The starting design is an antibody Fv whose heavy CDR-H3 lies between the helices and strands of its target, a Pseudomonadota antibiotic biosynthesis monooxygenase. All structures and effects on binding here come from modeling, and none has been tested experimentally.

Target sequence: MIIVAGYLTVDPGQLTTFERAIAEVVDTVRKEDGCLHYSVLAEDRERGRINVTEVWRDQAAVDTHLAQPWIKDLFARVLPLIKSTDAPIYEVVGVRERHG

Starting design: VH: QVQLLESGGKLVKPGGSLRLSCAASGFTFSNFLMIWIRQAPGKGLEWISYIRHRDGKKIYADSLMGRFTISRDNAKNSLYLQMNSLRTEDTAVYYCARGLFLYYLETVILFRIDHWGQGTLVTVSS VL: DIVMTQSPLSLPVTPGEPASISCRSSQSSLFFDEYYQLEWYLQKPGQSPQLLIYLAKVRYSGVPDRFSGSGSGTDFTLKISRVEAEDAGVYYCMQFYNNLLTFGGGTKVEIK

This is the structural model for those sequences.
Amino acid sequence: MIIVAGYLTVDPGQLTTFERAIAEVVDTVRKEDGCLHYSVLAEDRERGRINVTEVWRDQAAVDTHLAQPWIKDLFARVLPLIKSTDAPIYEVVGVRERHG
Amino acid sequence: QVQLLESGGKLVKPGGSLRLSCAASGFTFSNFLMIWIRQAPGKGLEWISYIRHRDGKKIYADSLMGRFTISRDNAKNSLYLQMNSLRTEDTAVYYCARGLFLYYLETVILFRIDHWGQGTLVTVSS
Amino acid sequence: DIVMTQSPLSLPVTPGEPASISCRSSQSSLFFDEYYQLEWYLQKPGQSPQLLIYLAKVRYSGVPDRFSGSGSGTDFTLKISRVEAEDAGVYYCMQFYNNLLTFGGGTKVEIK
Repeated sequence: MIIVAGYLTVDPGQLTTFERAIAEVVDTVRKEDGCLHYSVLAEDRERGRINVTEVWRDQAAVDTHLAQPWIKDLFARVLPLIKSTDAPIYEVVGVRERHG
Repeated sequence: QVQLLESGGKLVKPGGSLRLSCAASGFTFSNFLMIWIRQAPGKGLEWISYIRHRDGKKIYADSLMGRFTISRDNAKNSLYLQMNSLRTEDTAVYYCARGLFLYYLETVILFRIDHWGQGTLVTVSS
Repeated sequence: DIVMTQSPLSLPVTPGEPASISCRSSQSSLFFDEYYQLEWYLQKPGQSPQLLIYLAKVRYSGVPDRFSGSGSGTDFTLKISRVEAEDAGVYYCMQFYNNLLTFGGGTKVEIK
């Protein structure tokens, strides 16, 4: 299991543009086989800070996601807007059930 | 305001050693890849090395033959270049630069150099 | 080894006229279908380089719209639709491929 968790930053004046681009693909991403969680949402609009959380079942799901034909259009729209990132990838050794 | 300020350039004899520094300010240094690029007098730009921000992985141009070592100190917002066994062809202005290096999952999706320092002159001469 | 070849080596231009600079790579940097990890820089006289274009065709923030990048595969072009006096300097292309950075040899744009 693979988790992306962290932040990216855009110019605050570009935040609405970034959100529109994500909104066009979010439902498609969430329906992909092996997408367990996908959330890319503004945390601090004044600073342009965006929370990123993705959970993928395995590497094969990740590879299939990156091969989607719409990925090129998404990257063309969002890459120019990004100022910085801090969203590492975590390889997960197991999942524990919560108490209750 | 992003600022990169190189220092340490001077006249050195062939076979000598020199350490260059780059002081960074106006951005979160630990979020960016840092780069050394040089320019010999009257010549073009030549990439030397970069160091990645997360894992500290160092990549060097093949032409350096192991003579140079890049390092960074995120607590001091500083980038360094240790140059050994200097040759006359190492005479150049040395630039510190900031790279945006985006991964998405495991794939590098963007690399760009968006800020450069003013440079520091290294002269290697008998 | 990757070789980046720019042409012409020197380009004298009259203010207000268009200019076109070519960059050819010995290796395609195609990435995610149509993305090329190719950048254009301008070094004005006595200054450090500045980024103009990245991903072959995307203008960096604050770069005037008279600058445009195009190309695919191994062949790329930087165009200046109407050259201004402040555009004088040496233009470099740069490619990122297989973790390596390679600069072109430069094209000197001179204002007549």

Numbering runs sequentially along each chain, and residues not marked heavy or light are the target's. Light CDR-L1 rests against the helical surface from Leu66 to Ala76, while heavy CDR-H1 and CDR-H2 meet the stretch from Ser84 to Pro88.

What happens when heavy Leu100 goes to Phe and light Leu55 to Tyr? The first grazes Ile82, Lys83 and Ser84 from CDR-H3, and the second touches Leu79 from CDR-L2. The pair is predicted to weaken binding, and no reliable pose emerges. Either aromatic ring may be too bulky.

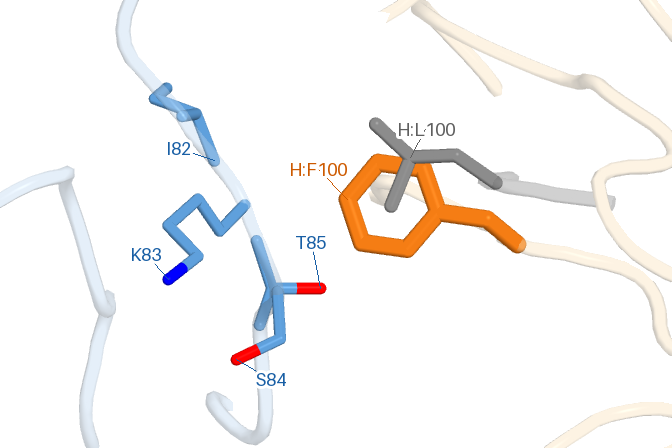
Heavy Leu100 to Phe near Ile82, Lys83 and Ser84, with the old side chain gray, the new one orange and target residues blue. The close-ups each come from a single predicted structure, whose polar contacts are dashed; a bond that most other predictions lack is treated as absent in the text.

How does heavy Tyr104 to Asn fare with light Leu55 to Val? The tyrosine hydrogen-bonds to Glu54 and His65 and lies against Leu66 and Phe75, while the leucine meets Leu79. The predicted effect is negative, with the pose uncertain. Both replacements are shorter and may fail to reach their partners.

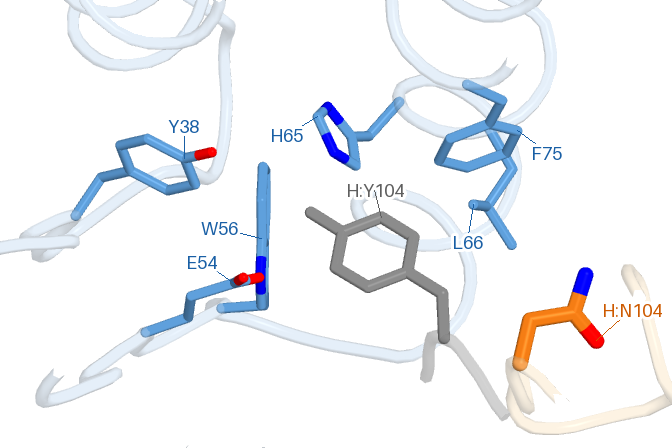
Heavy Tyr104 to Asn, overlaid on the earlier pose, near Glu54, His65, Leu66 and Phe75.

What does heavy Leu105 to Tyr do? This CDR-H3 leucine sits against Val62 and Leu66. Predicted binding is essentially unchanged. The ring keeps those contacts and adds Ile89, but heavy Tyr104 loses Glu54, so gain and loss may cancel. The starting design remains the working design.

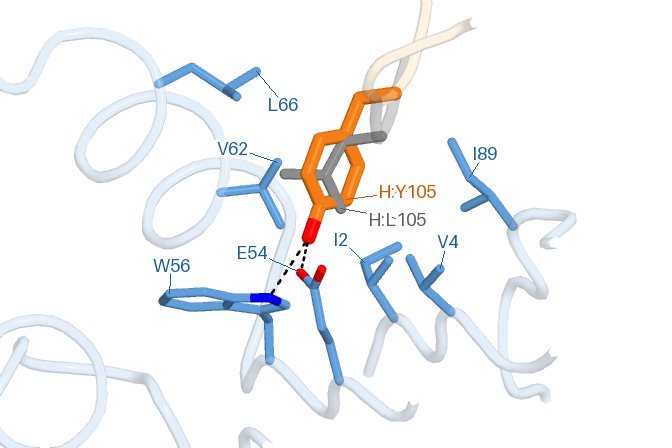
Heavy Leu105 to Tyr near Val62, Leu66 and Ile89.

What follows from heavy Asn31 to His and heavy Arg54 to His? The asparagine brushes Ser84, Thr85 and Asp86, while the arginine forms a salt bridge with Asp86 and touches Pro88. The predicted effect is neutral, and neither substitution is kept. Neither histidine holds a lasting contact, which suggests that the salt bridge is dispensable in this setting.

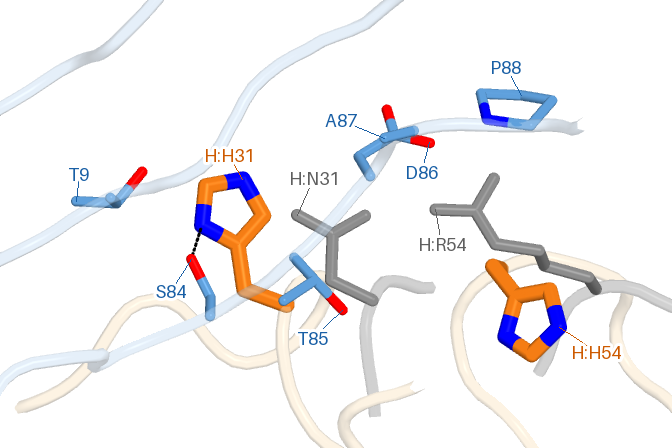
Heavy Arg54 to His and heavy Asn31 to His near Ser84, Thr85, Asp86 and Pro88.

What about heavy Leu102 to Gln with light Tyr54 to Ala? The leucine rests on Ile82 and Thr85, and the framework tyrosine on Pro80. This round is predicted to destabilize the complex and yields no dependable pose. A polar amide beside Ile82 or the missing ring beside Pro80 could be responsible.

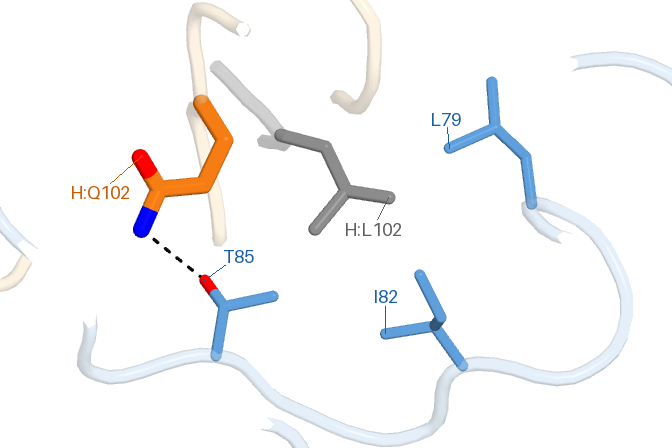
Heavy Leu102 to Gln near Leu79, Ile82 and Thr85.

What is the effect of heavy Arg112 to Val and light Tyr35 to Ala? The arginine hydrogen-bonds to the Ile82 backbone, and the tyrosine lies along Lys72 and Ala76. The variant is predicted to bind more weakly and cannot be placed with confidence. Valine's side chain cannot hydrogen-bond and alanine covers little helix, so either may contribute.

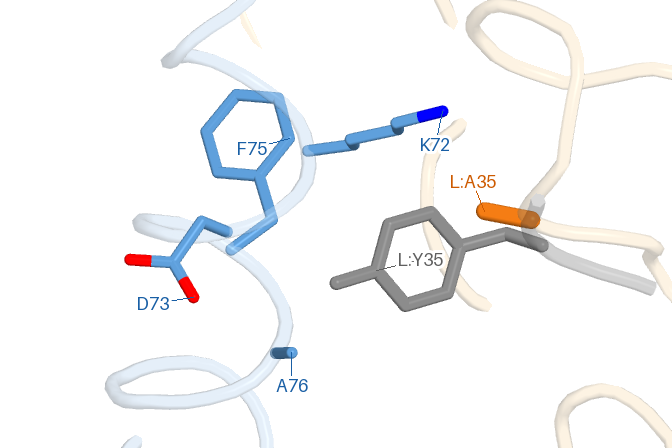
Light Tyr35 to Ala near Lys72, Phe75 and Ala76.

How does heavy Asn31 to His behave alongside heavy Gly99 to Ala? The asparagine skims Ser84 through Asp86, and the glycine has no persistent target contact. The pair is predicted to strengthen binding and enters the working design. The histidine only brushes Thr85 and Asp86, and the alanine stays clear of the target, so contacts do not explain the gain. Alanine might stiffen CDR-H3, but its effect is not isolated.

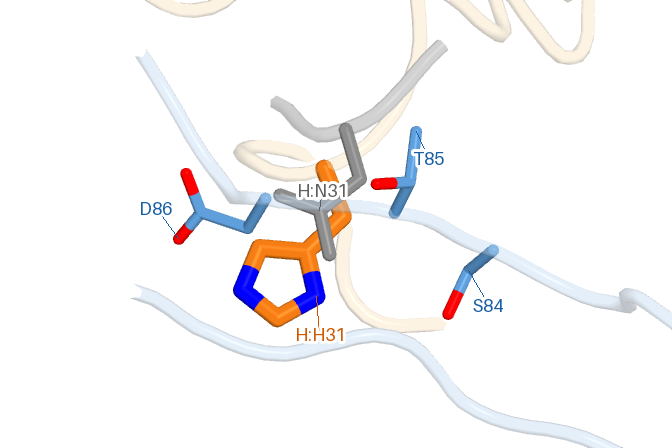
Heavy Asn31 to His near Ser84, Thr85 and Asp86.

What comes of heavy Phe32 to Tyr with light Asp33 to Phe? The phenylalanine now just grazes Lys83, while the aspartate forms a salt bridge with Lys72. The predicted effect is positive, and both are carried forward. Light Phe33 spreads over Gln68, Pro69 and Lys72, light Glu34 takes over the salt bridge, and heavy Tyr32 makes no lasting contact. Covering more surface while preserving the charge pair may help, though the credit belongs to the two substitutions together.

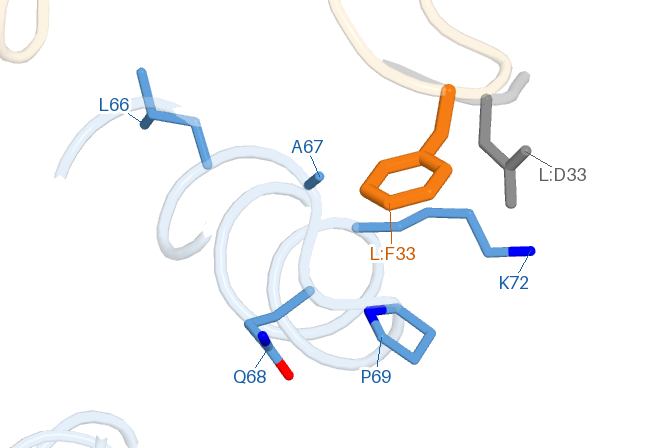
Light Asp33 to Phe, with the old binder overlaid on the new pose, near Gln68, Pro69 and Lys72.

What does heavy Leu100 to Val do alone? The leucine makes only glancing contact with Ile82 and Lys83. The substitution is predicted to weaken binding. Valine grazes just Lys83, and despite gains elsewhere, heavy Leu102 loses Ser84 and light Phe33 loses Pro69. Leucine's shape may help position the loop.

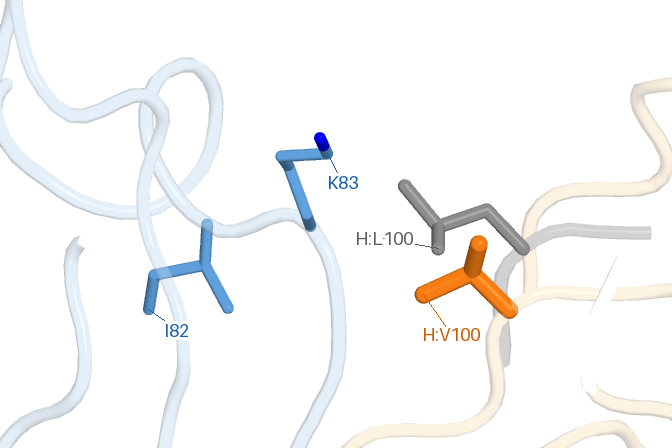
Heavy Leu100 to Val near Ile82 and Lys83.

What if heavy Tyr104 goes to Phe and heavy Leu105 to Gly? The tyrosine hydrogen-bonds to Glu54 and His65, and the leucine touches Val62 and Leu66. The pair is predicted to destabilize the complex. The pose shifts, with the ring now against Val4, Glu54, Trp56, Val62 and Leu66 and the glycine making only faint contacts. Losing either the hydroxyl or the leucine's bulk could unseat the loop.

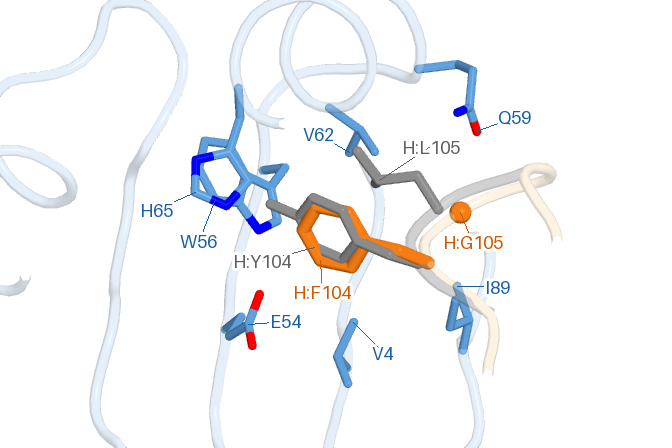
Heavy Tyr104 to Phe and heavy Leu105 to Gly, with the old binder overlaid on the new pose, near Val4, Glu54, Trp56, Val62 and His65.

How do heavy Leu100 to Ile and light Phe33 to Tyr fare? The leucine skims Ile82 and Lys83, and the phenylalanine covers Gln68, Pro69 and Lys72. The predicted effect is strongly negative, with no trustworthy pose. Isoleucine branches near the backbone, as valine does, which may suit heavy position 100 poorly, but the added hydroxyl could also matter.

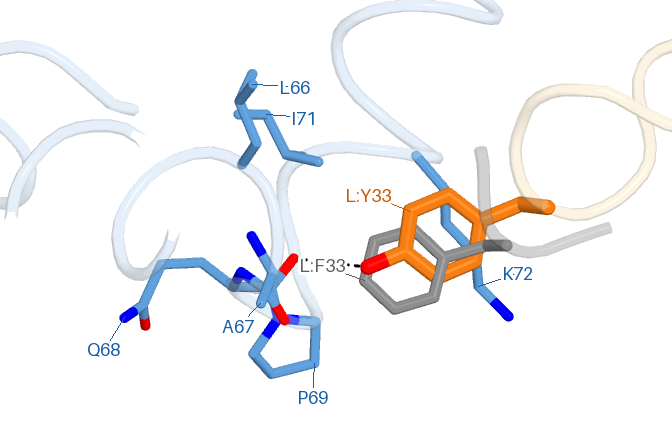
Light Phe33 to Tyr near Gln68, Pro69 and Lys72.

What does heavy Leu105 to Gly do by itself? The leucine lies against Val62 and Leu66. The variant is predicted to bind more weakly. Glycine merely brushes Ile89, and heavy Tyr104 gains Val4 but loses His65 and Phe75. Since tyrosine is tolerated at heavy position 105, bulk there probably supports its neighbor. This substitution could also account for the earlier setback when paired with heavy Tyr104 to Phe.

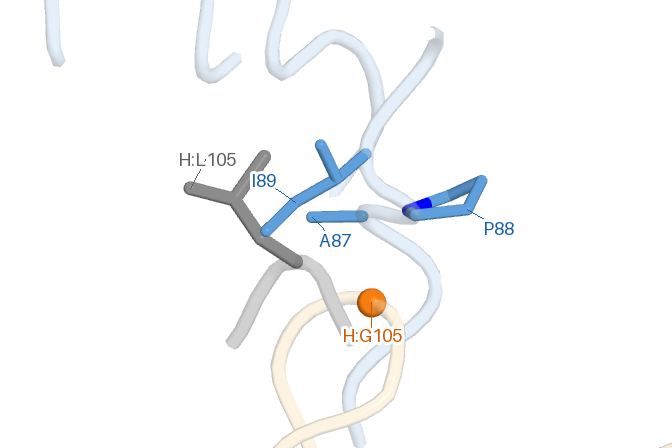
Heavy Leu105 to Gly, with the old binder overlaid on the new pose, near Ala87, Pro88 and Ile89.

What follows from heavy Leu102 to Tyr? The leucine nestles against Ile82, Ser84 and Thr85. The substitution is predicted to weaken binding greatly, leaving the pose unresolved. Together with the glutamine round, this suggests a site suited to a compact, nonpolar side chain.

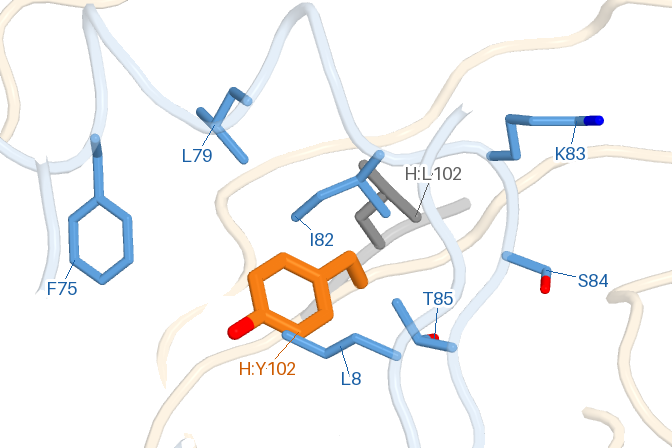
Heavy Leu102 to Tyr near Ile82, Ser84 and Thr85.

What about heavy Tyr104 to Asn with light Tyr35 to Leu? The heavy tyrosine bonds to Glu54 and His65, while the light one lies against Lys72 and Ala76 and hydrogen-bonds to their backbone. The pair is predicted to destabilize the complex severely, and no credible pose appears. Each substitution removes both a ring and a hydroxyl, so their shares cannot be separated.

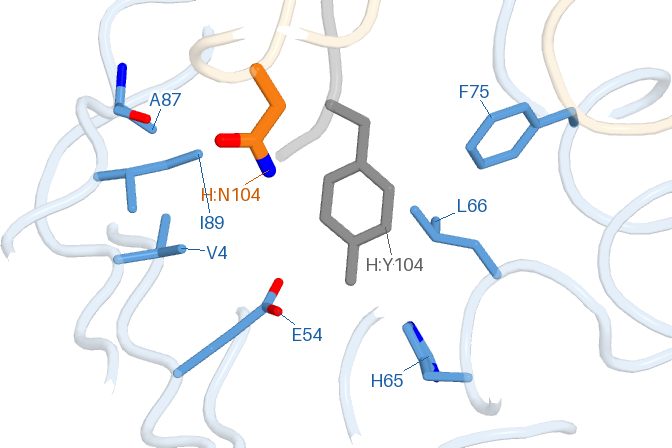
Heavy Tyr104 to Asn, overlaid on the earlier pose, near Glu54, His65, Leu66 and Phe75.

What does light Val58 to Asn do? This CDR-L2 valine touches Pro80 in the starting design but has no stable target contact in the working design. The variant is predicted to bind much more tightly and becomes the working design. Asparagine also stays off the target. Elsewhere, heavy Tyr103 gains Thr85 and light Leu55 gains Phe75, while heavy Arg54 loses Pro88 and heavy Tyr104 loses Phe75. The effect seems indirect, and these exchanges do not explain its size.

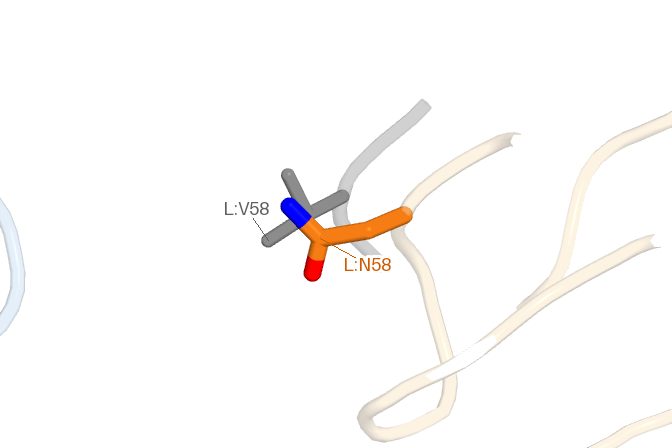
Light Val58 to Asn, with no target residue close enough to draw.

What happens with heavy Tyr103 to Glu and light Tyr35 to Val? The heavy tyrosine lies against Thr85 and Ala87, bonding to Thr85 through its own backbone and also to the Ala87 backbone. The light tyrosine bonds to the Lys72 backbone and covers Lys72 and Phe75. The predicted effect is sharply negative. The pose moves, leaving glutamate grazing Ile89 and valine against Ala76. Losing either ring with its hydrogen bonding could be the cause.

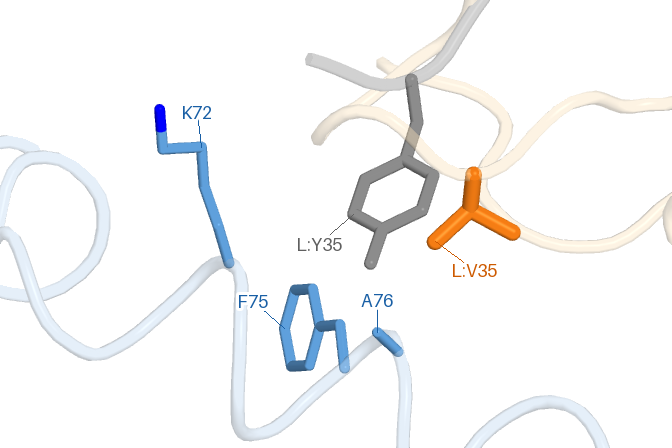
Light Tyr35 to Val near Lys72, Phe75 and Ala76.

The best design carries heavy Asn31 to His, heavy Phe32 to Tyr, heavy Gly99 to Ala, light Asp33 to Phe and light Val58 to Asn. It is predicted to bind much more tightly than the start, with a confidently modeled interface.

Final design: VH: QVQLLESGGKLVKPGGSLRLSCAASGFTFSHYLMIWIRQAPGKGLEWISYIRHRDGKKIYADSLMGRFTISRDNAKNSLYLQMNSLRTEDTAVYYCARALFLYYLETVILFRIDHWGQGTLVTVSS VL: DIVMTQSPLSLPVTPGEPASISCRSSQSSLFFFEYYQLEWYLQKPGQSPQLLIYLAKNRYSGVPDRFSGSGSGTDFTLKISRVEAEDAGVYYCMQFYNNLLTFGGGTKVEIK

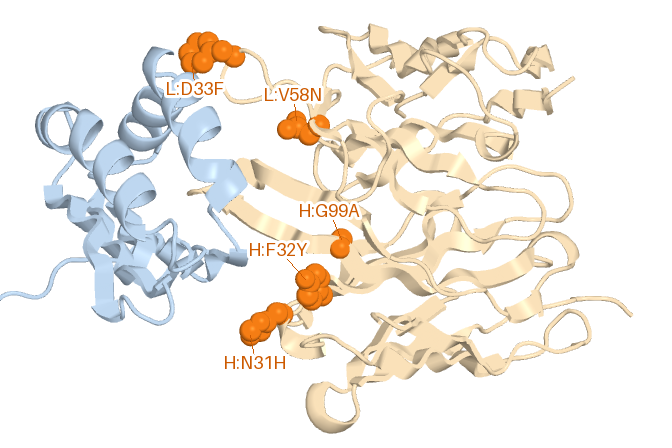
The whole final complex, with the target pale blue, the binder pale orange and side chains that differ from the start as orange spheres.

Against this target, the predictions favor a CDR-H3 rich in nonpolar and aromatic side chains. Heavy Leu102 fits against Ile82, heavy Tyr103 follows Thr85 and Ala87, heavy Tyr104 hydrogen-bonds to Glu54 and His65, and heavy position 105 needs leucine or comparable bulk beside Leu66. In CDR-L1, they favor light Phe32, Phe33 and Tyr35 across the surface from Leu66 to Phe75, with light Glu34 beside Lys72. The evidence for the tyrosines and light Phe33 comes from paired substitutions, while light Phe32 and Glu34 are never varied.

At the margins, the predictions favor leucine at heavy position 100 and asparagine at light position 58. They argue against branching near the backbone at heavy 100, large or polar side chains at heavy 102, glycine at heavy 105, and trading the interface tyrosines for smaller residues.